Scientist: The target is an ABM domain-containing protein: MIIIHAIFQVDPAKQQSFLEEIQPLIHSSREESGNVSYDLYKDTEKENVYMMVEVWKDEEAVASHNTSEHFTSFVSKAKQYLTAPLDIKAYNGELVK

The starting antibody Fv, numbered sequentially along each chain, is: VH: QVQLQESGPGLVKPSETLSLTCTVSGFSLSSSYLHWVRQAPGKGLEWLGVILFDGFSNYNTPFTSRLTISVDTSKNQFSLKLSSVTAADTAVYYCARSKPFGMDHWGQGTLVTVSS VL: EIVLTQSPDFQSVTPKEKVTITCRASQSVSSRLHWYQQKPDQSPKLLIKHASTLASGIPSRFSGSGSGTDFTLTINSLEAEDAATYYCQQIALYVSTFGQGTKLEIK

This is the structural model for those sequences.
């Protein structure tokens, strides 16, 4: 399984627009056959910091997601909402429990 | 028809920066992973790095301090810059795309010679 | 870091014979292993993707097998035009590695 942590540092003035824009991405990503989960979390200690926690069946599923219209459309628009570049970490692992 | 073509100077002096551009046609840059690969004379293939349409990139470990890959979606181009070159950087340089992982289309390659 | 080791480095072969080339990964790559053919002064050409899937336009005499760490490229009836260097490649999401190559020459 592939686990993705994508960290968004969002412009305080654009937080609502960011949250509205990301909803279609979340919905469409969950419909991909290779997606196990796709959930957005808010940092409780850092204002305007969010993390997408994604679980994918394999690297091919992630690559398909990264070249999908719903992902590429969002990323093209997302730069206007962010105060720093998107920070992405990818892990390969297995469900233990 | 999918096509990739490398361009840039064939001769670069030691300590200077090697700069190449790959021009693509027949596919959307956002639909593919974009790679640079090189091959020294008589040697095997060496992967240099990958870039996505949004500028996200990753490099082969030995090159992380010298290599920059960039993309210009408005020109259908992605580029390579390799700084502080030596004779060891003499190679044929290829651009390629993967979709998602097989590199199914390659440029014809361009020889870059590092010599004074 | 994943290292791919091909065997043999070089093989002199006779037309119509079966040829087998191996690729061993230092860690499991699942089925993310691809094979390329490169003729002298030409770009590499994708032969096999995902360990066993024949790429578009590739003759059926080529086949691939394996998963995990051990992979095989097979040419079931060698043609003279198959004289080339063959590379295995693993591609992860943002990283790739090539094997050192296997050169086939016609006797």
């Amino acid at each position: 399984m592939i686990i993705i942590h994508a960290i968004f540092q969002v412009d305080p003035a654009k937080q609502q627009s960011f949250l509205e824009e990301i909803q279609p991405l979340i919905h469409s990503s969950r419909e991909e056959s290779g997606n196990v989960s796709y959930d957005l979390y808010k940092d409780t200690e850092k204002e305007n910091v969010y993390m997408m926690v994604e679980v994918w069946k394999d690297e091919e599923a992630v690559a398909s997601h990264n070249t999908s219209e719903h992902f590429t459309s969002f990323v093209s628009k997302a730069k206007q909402y962010l105060t720093a570049p998107l920070d992405i970490k990818a892990y390969n692992g297995e469900l233990v429990k | 028809q999918v096509q990739l073509q490398e361009s840039g100077p064939g001769l670069v002096k030691p300590s200077e920066t090697l700069s190449l551009t790959c021009t693509v046609s027949g596919f959307s840059l956002s639909s593919s992973y974009l790679h640079w690969v090189r091959q020294a004379p008589g040697k095997g293939l060496e992967w240099l790095g990958v870039i996505l349409f949004d500028g996200f990139s990753n490099y082969n470990t030995p090159f992380t301090s010298r290599l920059t890959i960039s993309v210009d979606t408005s020109k259908n181009q992605f580029s390579l810059k390799l700084s502080s070159v030596t004779a060891a950087d003499t190679a044929v340089y290829y651009c390629a795309r993967s979709k998602p992982f097989g590199m199914d289309h390659w440029g014809q390659g361009t020889l870059v010679t590092v010599s004074s | 870091e994943i290292v791919l080791t091909q065997s043999p480095d070089f093989q002199s072969v006779t037309p119509k014979e079966k040829v087998t080339i191996t690729c061993r990964a230092s860690q499991s790559v699942s089925s993310r292993l691809h094979w390329y053919q490169q003729k002298p002064d030409q770009s590499p050409k994708l032969l096999i993707k995902h360990a066993s899937t024949l790429a578009s336009g590739i003759p059926s005499r080529f086949s691939g097998s394996g998963s995990g760490t051990d992979f095989t490229l097979t040419i079931n009836s060698l043609e003279a035009e198959d004289a080339a260097t063959y590379y295995c490649q693993q591609i992860a999401l943002y990283v790739s590695t090539f094997g050192q190559g296997t050169k086939l020459e016609i006797k």

All structures and outcomes here are computed predictions, with no binding measured.

In the first trial, what happens to affinity when heavy-chain Y33E is introduced?

Colleague: Predicted affinity falls. This CDR-H1 position trades an aromatic ring for a negative charge. Neither version is placed reliably on the target, so contacts cannot explain the drop.

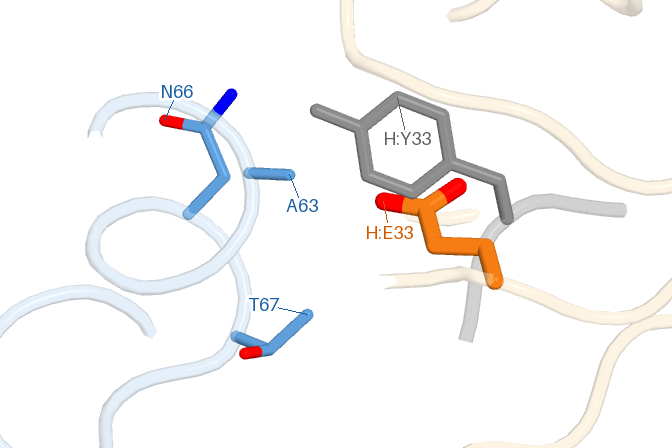
Heavy-chain Y33E is shown with the old side chain in gray, the new one in orange, and target A63, N66 and T67 in blue. Here and below, any dashes link polar atoms that lie close in one sampled model; the text goes by what most predictions agree on, which may be fewer bonds.

Scientist: Is heavy-chain Y33V worse at binding than the starting design?

Colleague: Yes, it is predicted to be worse. Valine is small and uncharged, which suggests that charge alone was not glutamate's problem. The binding position is still uncertain.

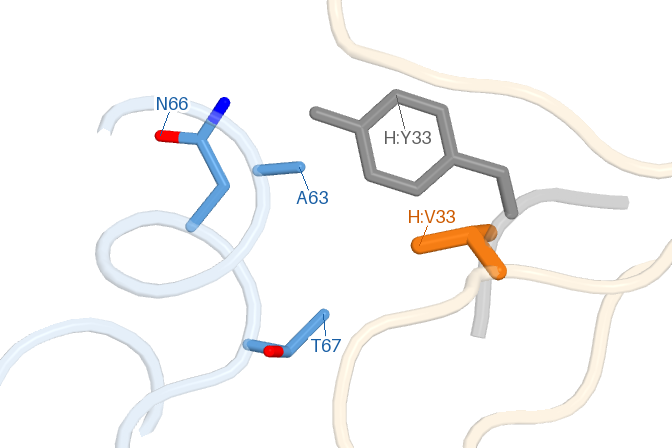
Heavy-chain Y33V appears with target A63, N66 and T67.

Scientist: Does heavy-chain Y33F weaken or strengthen the association?

Colleague: Neither, in the prediction, so Y33 stays. Phenylalanine keeps the ring and drops the hydroxyl. Together, these substitutions suggest that the ring matters more, though there is no dependable pose to show why.

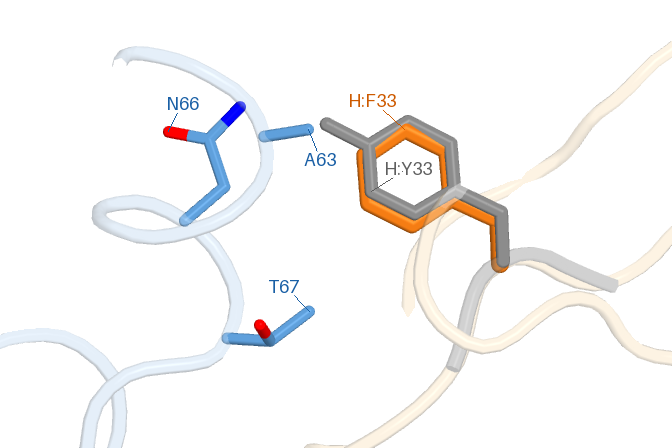
Heavy-chain Y33F appears with target A63, N66 and T67.

Scientist: What happens to affinity with heavy-chain G55I/light-chain A92F?

Colleague: Predicted affinity rises sharply, and this becomes the best design so far. The antibody now has a well-defined pose. Heavy-chain I55 in CDR-H2 rests against target V75, in a helix, and L86, in a loop. Light-chain F92 in CDR-L3 meets target I2 and N92, in strands, and the helical E59.

Both substitutions replace a tiny residue with a larger hydrophobic one, plausibly burying more surface. They arrive together, so neither can take the credit alone.

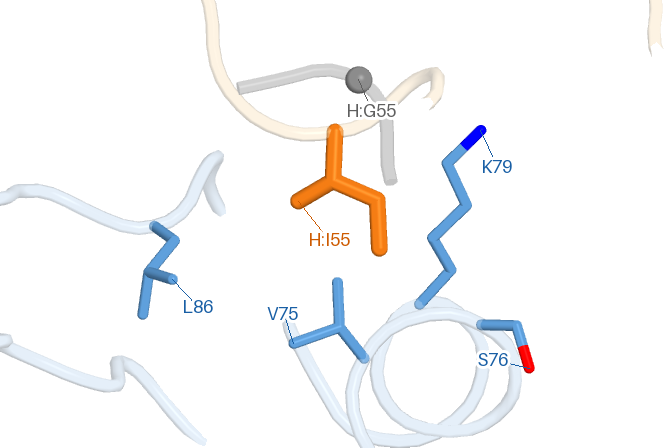
Heavy-chain G55I is shown near target V75, S76, K79 and L86, with the old binder laid onto the new pose.

Scientist: Is heavy-chain F56I/F101R worse at binding than that design?

Colleague: No, it is predicted to be equivalent, and both phenylalanines stay. In CDR-H2, either side chain at position 56 lies against target I88. In CDR-H3, R101 replaces packing against target E60 with a salt bridge, and heavy-chain P100 also gains contact with E60. The charge pairing may only repay the cost of shedding water and losing the ring, or the substitutions may offset each other.

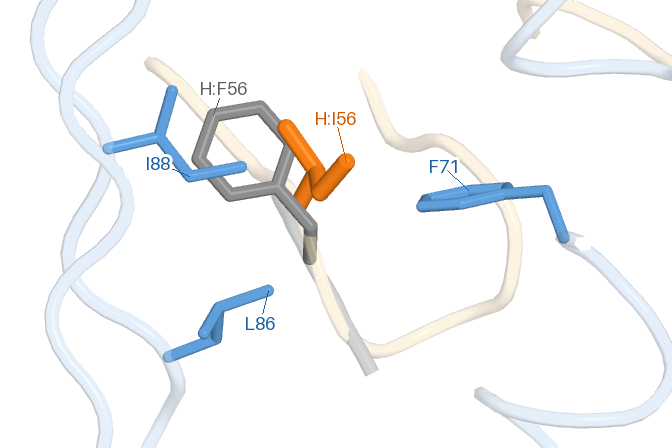
Heavy-chain F56I appears with target F71, L86 and I88.

Scientist: Does heavy-chain S30L weaken or strengthen binding?

Colleague: It does neither in the model. Serine and leucine at this CDR-H1 position both sit against the target's helical T72. Heavy-chain S31 picks up target T67, but without a clear benefit, so S30 remains.

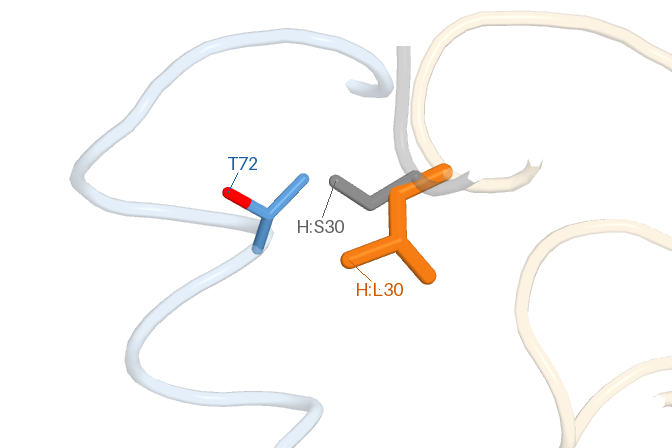
Heavy-chain S30L is shown beside target T72.

Scientist: What does heavy-chain L52I do to affinity?

Colleague: Predicted affinity holds steady. L52 in CDR-H2 presses against target N66, whereas isoleucine, which branches closer to the backbone, only grazes it. Heavy-chain F53 also loses contact with target V75. Those contacts seem dispensable here, but with no gain, L52 stays.

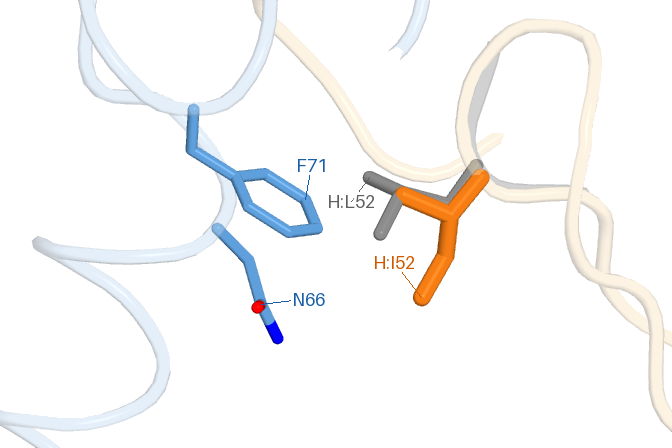
Heavy-chain L52I appears with target N66 and F71.

Scientist: Does heavy-chain S30T bind less well than the best design so far?

Colleague: No, computed binding is about the same, and serine is kept. Threonine exchanges packing against target T72 for glancing contacts with N66, T67 and T72. With serine, leucine and threonine faring alike, this position appears tolerant.

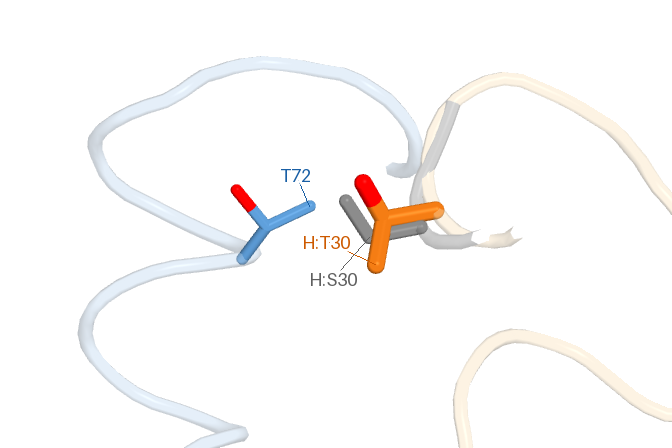
Heavy-chain S30T is shown beside target T72.

Scientist: Does light-chain I91L weaken or strengthen the association?

Colleague: It strengthens the predicted association and is carried forward. I91 in CDR-L3 only brushes target E59, and L91 has no consistent target contact, so direct contacts do not explain the gain. Heavy-chain P100 now packs against target E60, which may mean that leucine helps indirectly, by changing how the neighbouring loops sit.

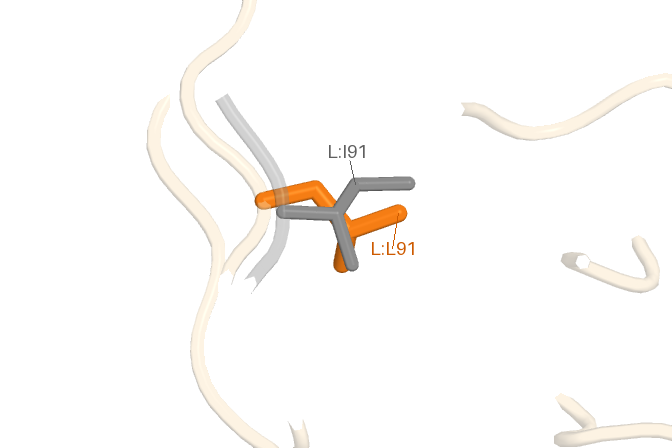
Light-chain I91L is shown with no target residue close enough to be drawn.

Scientist: What happens to affinity with heavy-chain S31M/light-chain R32F?

Colleague: Predicted affinity falls steeply, and the pair is dropped. Light-chain R32 in CDR-L1 both packs against target E59 and forms a salt bridge with it. Phenylalanine keeps the packing but cannot pair with the charge. Heavy-chain position 31 shifts its faint contact from target T67 to T72. Elsewhere, light-chain Y94 gains target I88, and heavy-chain Y33 loses target A63.

Covering a carboxylate while removing its positive partner is a likely cause, though the methionine could contribute too.

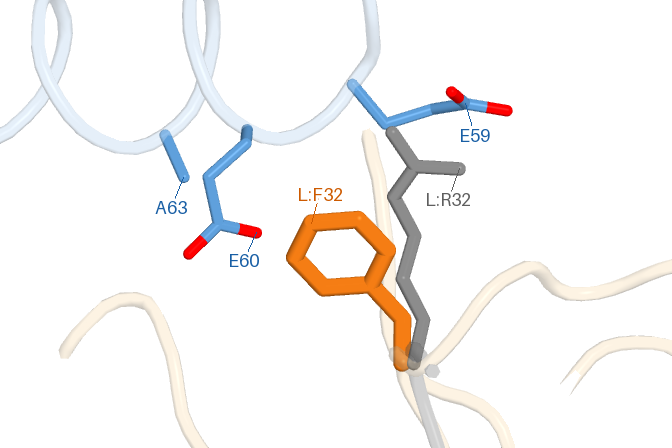
Light-chain R32F is shown near target E59, E60 and A63, with the old binder laid onto the new pose.

Scientist: Is light-chain L93I worse at binding than the best design so far?

Colleague: Yes, it is predicted to be worse, so leucine stays. L93 in CDR-L3 nestles against target I2, E59 and V62, while isoleucine only skims I2, I4, V62 and A90. Heavy-chain Y33 also loses target A63. Heavy-chain I55 reaches target K79 and light-chain R32 gains a hydrogen bond to target N92, but these apparently do not compensate. Leucine and isoleucine are the same size, so shape probably makes the difference.

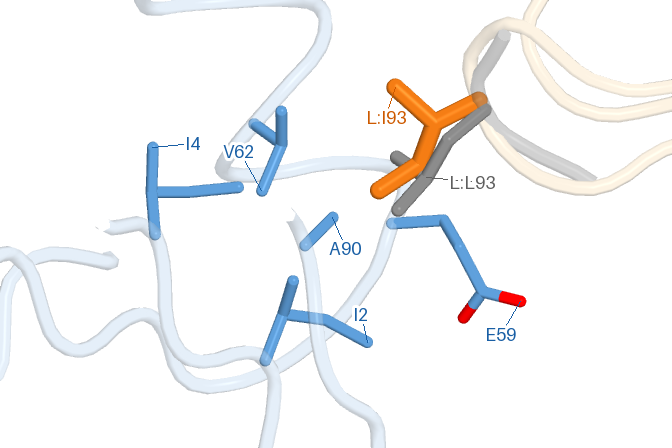
Light-chain L93I appears with target I2, I4, E59, V62 and A90.

Scientist: Does light-chain Y94I weaken or strengthen the association?

Colleague: It weakens the modelled association and is not kept. Y94 in CDR-L3 hydrogen-bonds to target N66 and lies against A90. Isoleucine gives up both for target I88.

The heavy chain shifts too: Y33, L52 and P100 lose their packing against target A63, N66 and E60 respectively, while S31 gains target T67 and P100 gains target E59. Light-chain R32 adds a hydrogen bond to target N92. The cost could come from losing the ring, the hydroxyl or both.

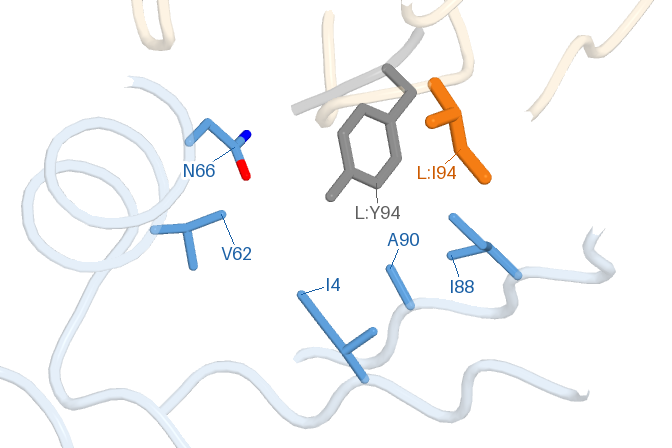
Light-chain Y94I appears with target I4, V62, N66, I88 and A90.

Scientist: How does affinity respond to heavy-chain S30L/light-chain Y94W?

Colleague: It holds steady in the prediction, so neither is adopted. Tryptophan lacks the hydrogen bond to target N66 but covers I88 and A90, while heavy-chain L30 only grazes target N66 and T72. Heavy-chain S31 gains target T67, and heavy-chain F53 gains target N66 and F71. Heavy-chain Y33 and L52 stop packing against target A63 and N66.

S30L was neutral in an earlier background, so another aromatic ring seems an adequate replacement at light-chain position 94.

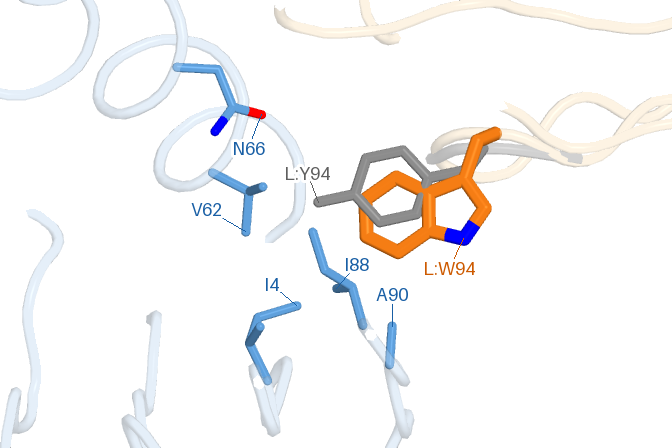
Light-chain Y94W appears with target I4, V62, N66, I88 and A90.

Scientist: Is heavy-chain F53Y/light-chain Y94F worse at binding than the best design so far?

Colleague: No, it is predicted to be equivalent, and the design stays as it is. Heavy-chain Y53 in CDR-H2 keeps target V75 and adds S76. Light-chain F94 cannot hydrogen-bond to target N66, but lies along the strand at I88, K89 and A90.

Heavy-chain P100 gains target E59, and light-chain R32 hydrogen-bonds to target N92. Against that, heavy-chain Y33 loses target A63 and its hydrogen bond to N66, and heavy-chain L52 also leaves N66. The gains and losses may balance.

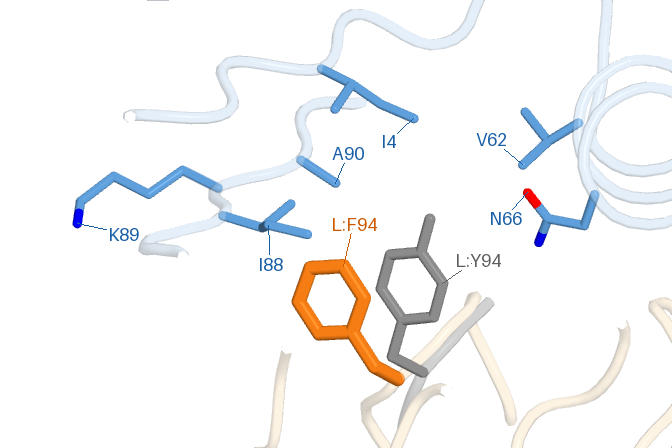
Light-chain Y94F appears with target I4, V62, N66, I88, K89 and A90.

Scientist: Does light-chain Y94F alone weaken or strengthen binding?

Colleague: Neither, as computed, so tyrosine remains. The ring again lies along target I88, K89 and A90, with the same shifts elsewhere, plus contact between heavy-chain S31 and target T67. This implies that heavy-chain F53Y made little difference. Since tyrosine, phenylalanine and tryptophan all serve at light-chain position 94 and isoleucine does worse, a broad ring probably matters more than the hydroxyl.

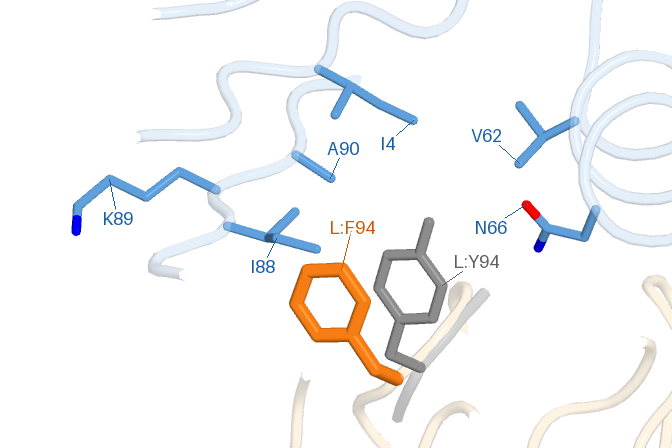
The single substitution light-chain Y94F appears with target I4, V62, N66, I88, K89 and A90.

Scientist: What happens to affinity when heavy-chain P100A is introduced?

Colleague: Predicted affinity rises, and the substitution is kept. Proline in CDR-H3 sits against target E60 and A63, whereas alanine sits against E59 and E60. Light-chain R32 gains both packing and a hydrogen bond with target N92, and heavy-chain S31 gains target T67. Heavy-chain Y33 loses target A63 and N66, and heavy-chain L52 loses N66 as well.

Removing proline's backbone constraint may let the loop settle more comfortably. Similar shifts occur in variants that bring no improvement, though, so contacts alone do not explain the gain.

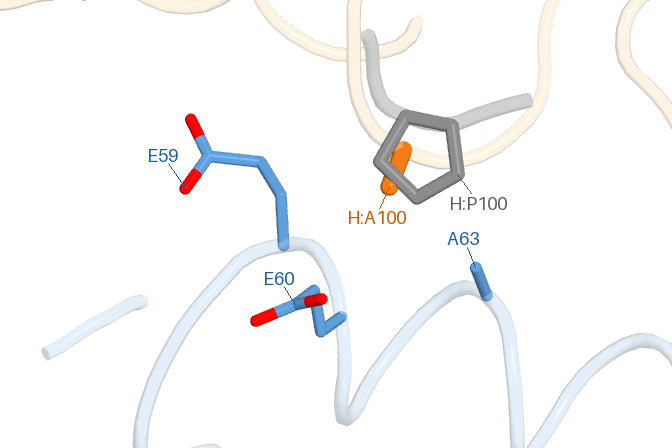
Heavy-chain P100A appears with target E59, E60 and A63.

Scientist: Which design is best overall?

Colleague: The one carrying heavy-chain G55I/P100A and light-chain I91L/A92F. It is predicted to bind far better than the start, with a confidently modelled interface. Its sequence is: VH: QVQLQESGPGLVKPSETLSLTCTVSGFSLSSSYLHWVRQAPGKGLEWLGVILFDIFSNYNTPFTSRLTISVDTSKNQFSLKLSSVTAADTAVYYCARSKAFGMDHWGQGTLVTVSS VL: EIVLTQSPDFQSVTPKEKVTITCRASQSVSSRLHWYQQKPDQSPKLLIKHASTLASGIPSRFSGSGSGTDFTLTINSLEAEDAATYYCQQLFLYVSTFGQGTKLEIK

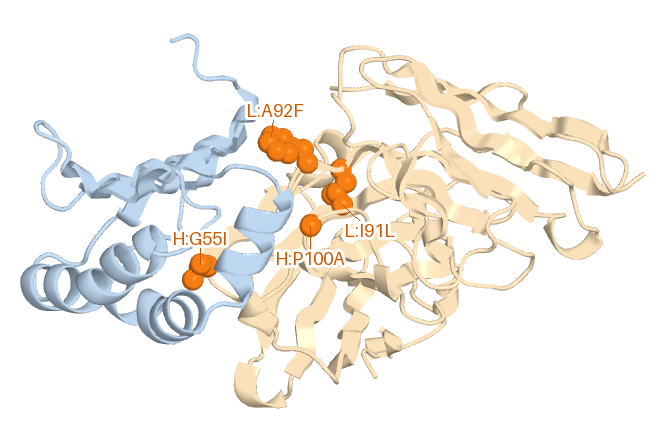
The whole final complex is shown with the target in pale blue, the binder in pale orange, and side chains that differ from the start as orange spheres.

Scientist: What does this target want from a binder?

Colleague: The predictions favor hydrophobic packing across its strands and the adjoining helices. Heavy-chain F53 and I55 cover target V75, with I55 also packing against target L86 and making a backbone-to-backbone hydrogen bond to it. Heavy-chain F56 meets target I88. Light-chain F92 covers target I2, A90, Y91 and N92, and light-chain L93 fits against target I2 and V62. Light-chain position 94 calls for an aromatic ring: in the final design, its tyrosine lies along target I88 to A90 and hydrogen-bonds to that strand's backbone.

Around target E59 and E60, the predictions favor light-chain R32, which pairs with E59 and also reaches target N92, alongside packing from heavy-chain A100 and F101. They prefer alanine to proline at heavy-chain position 100, and leucine to isoleucine at light-chain positions 91 and 93.

They argue against removing the ring at light-chain position 94 or, in the starting design at least, at heavy-chain position 33. Losing the charge of light-chain R32 is probably also costly, although that substitution appears only in a pair. Extra contacts, such as a new salt bridge to target E60, do not necessarily improve predicted binding.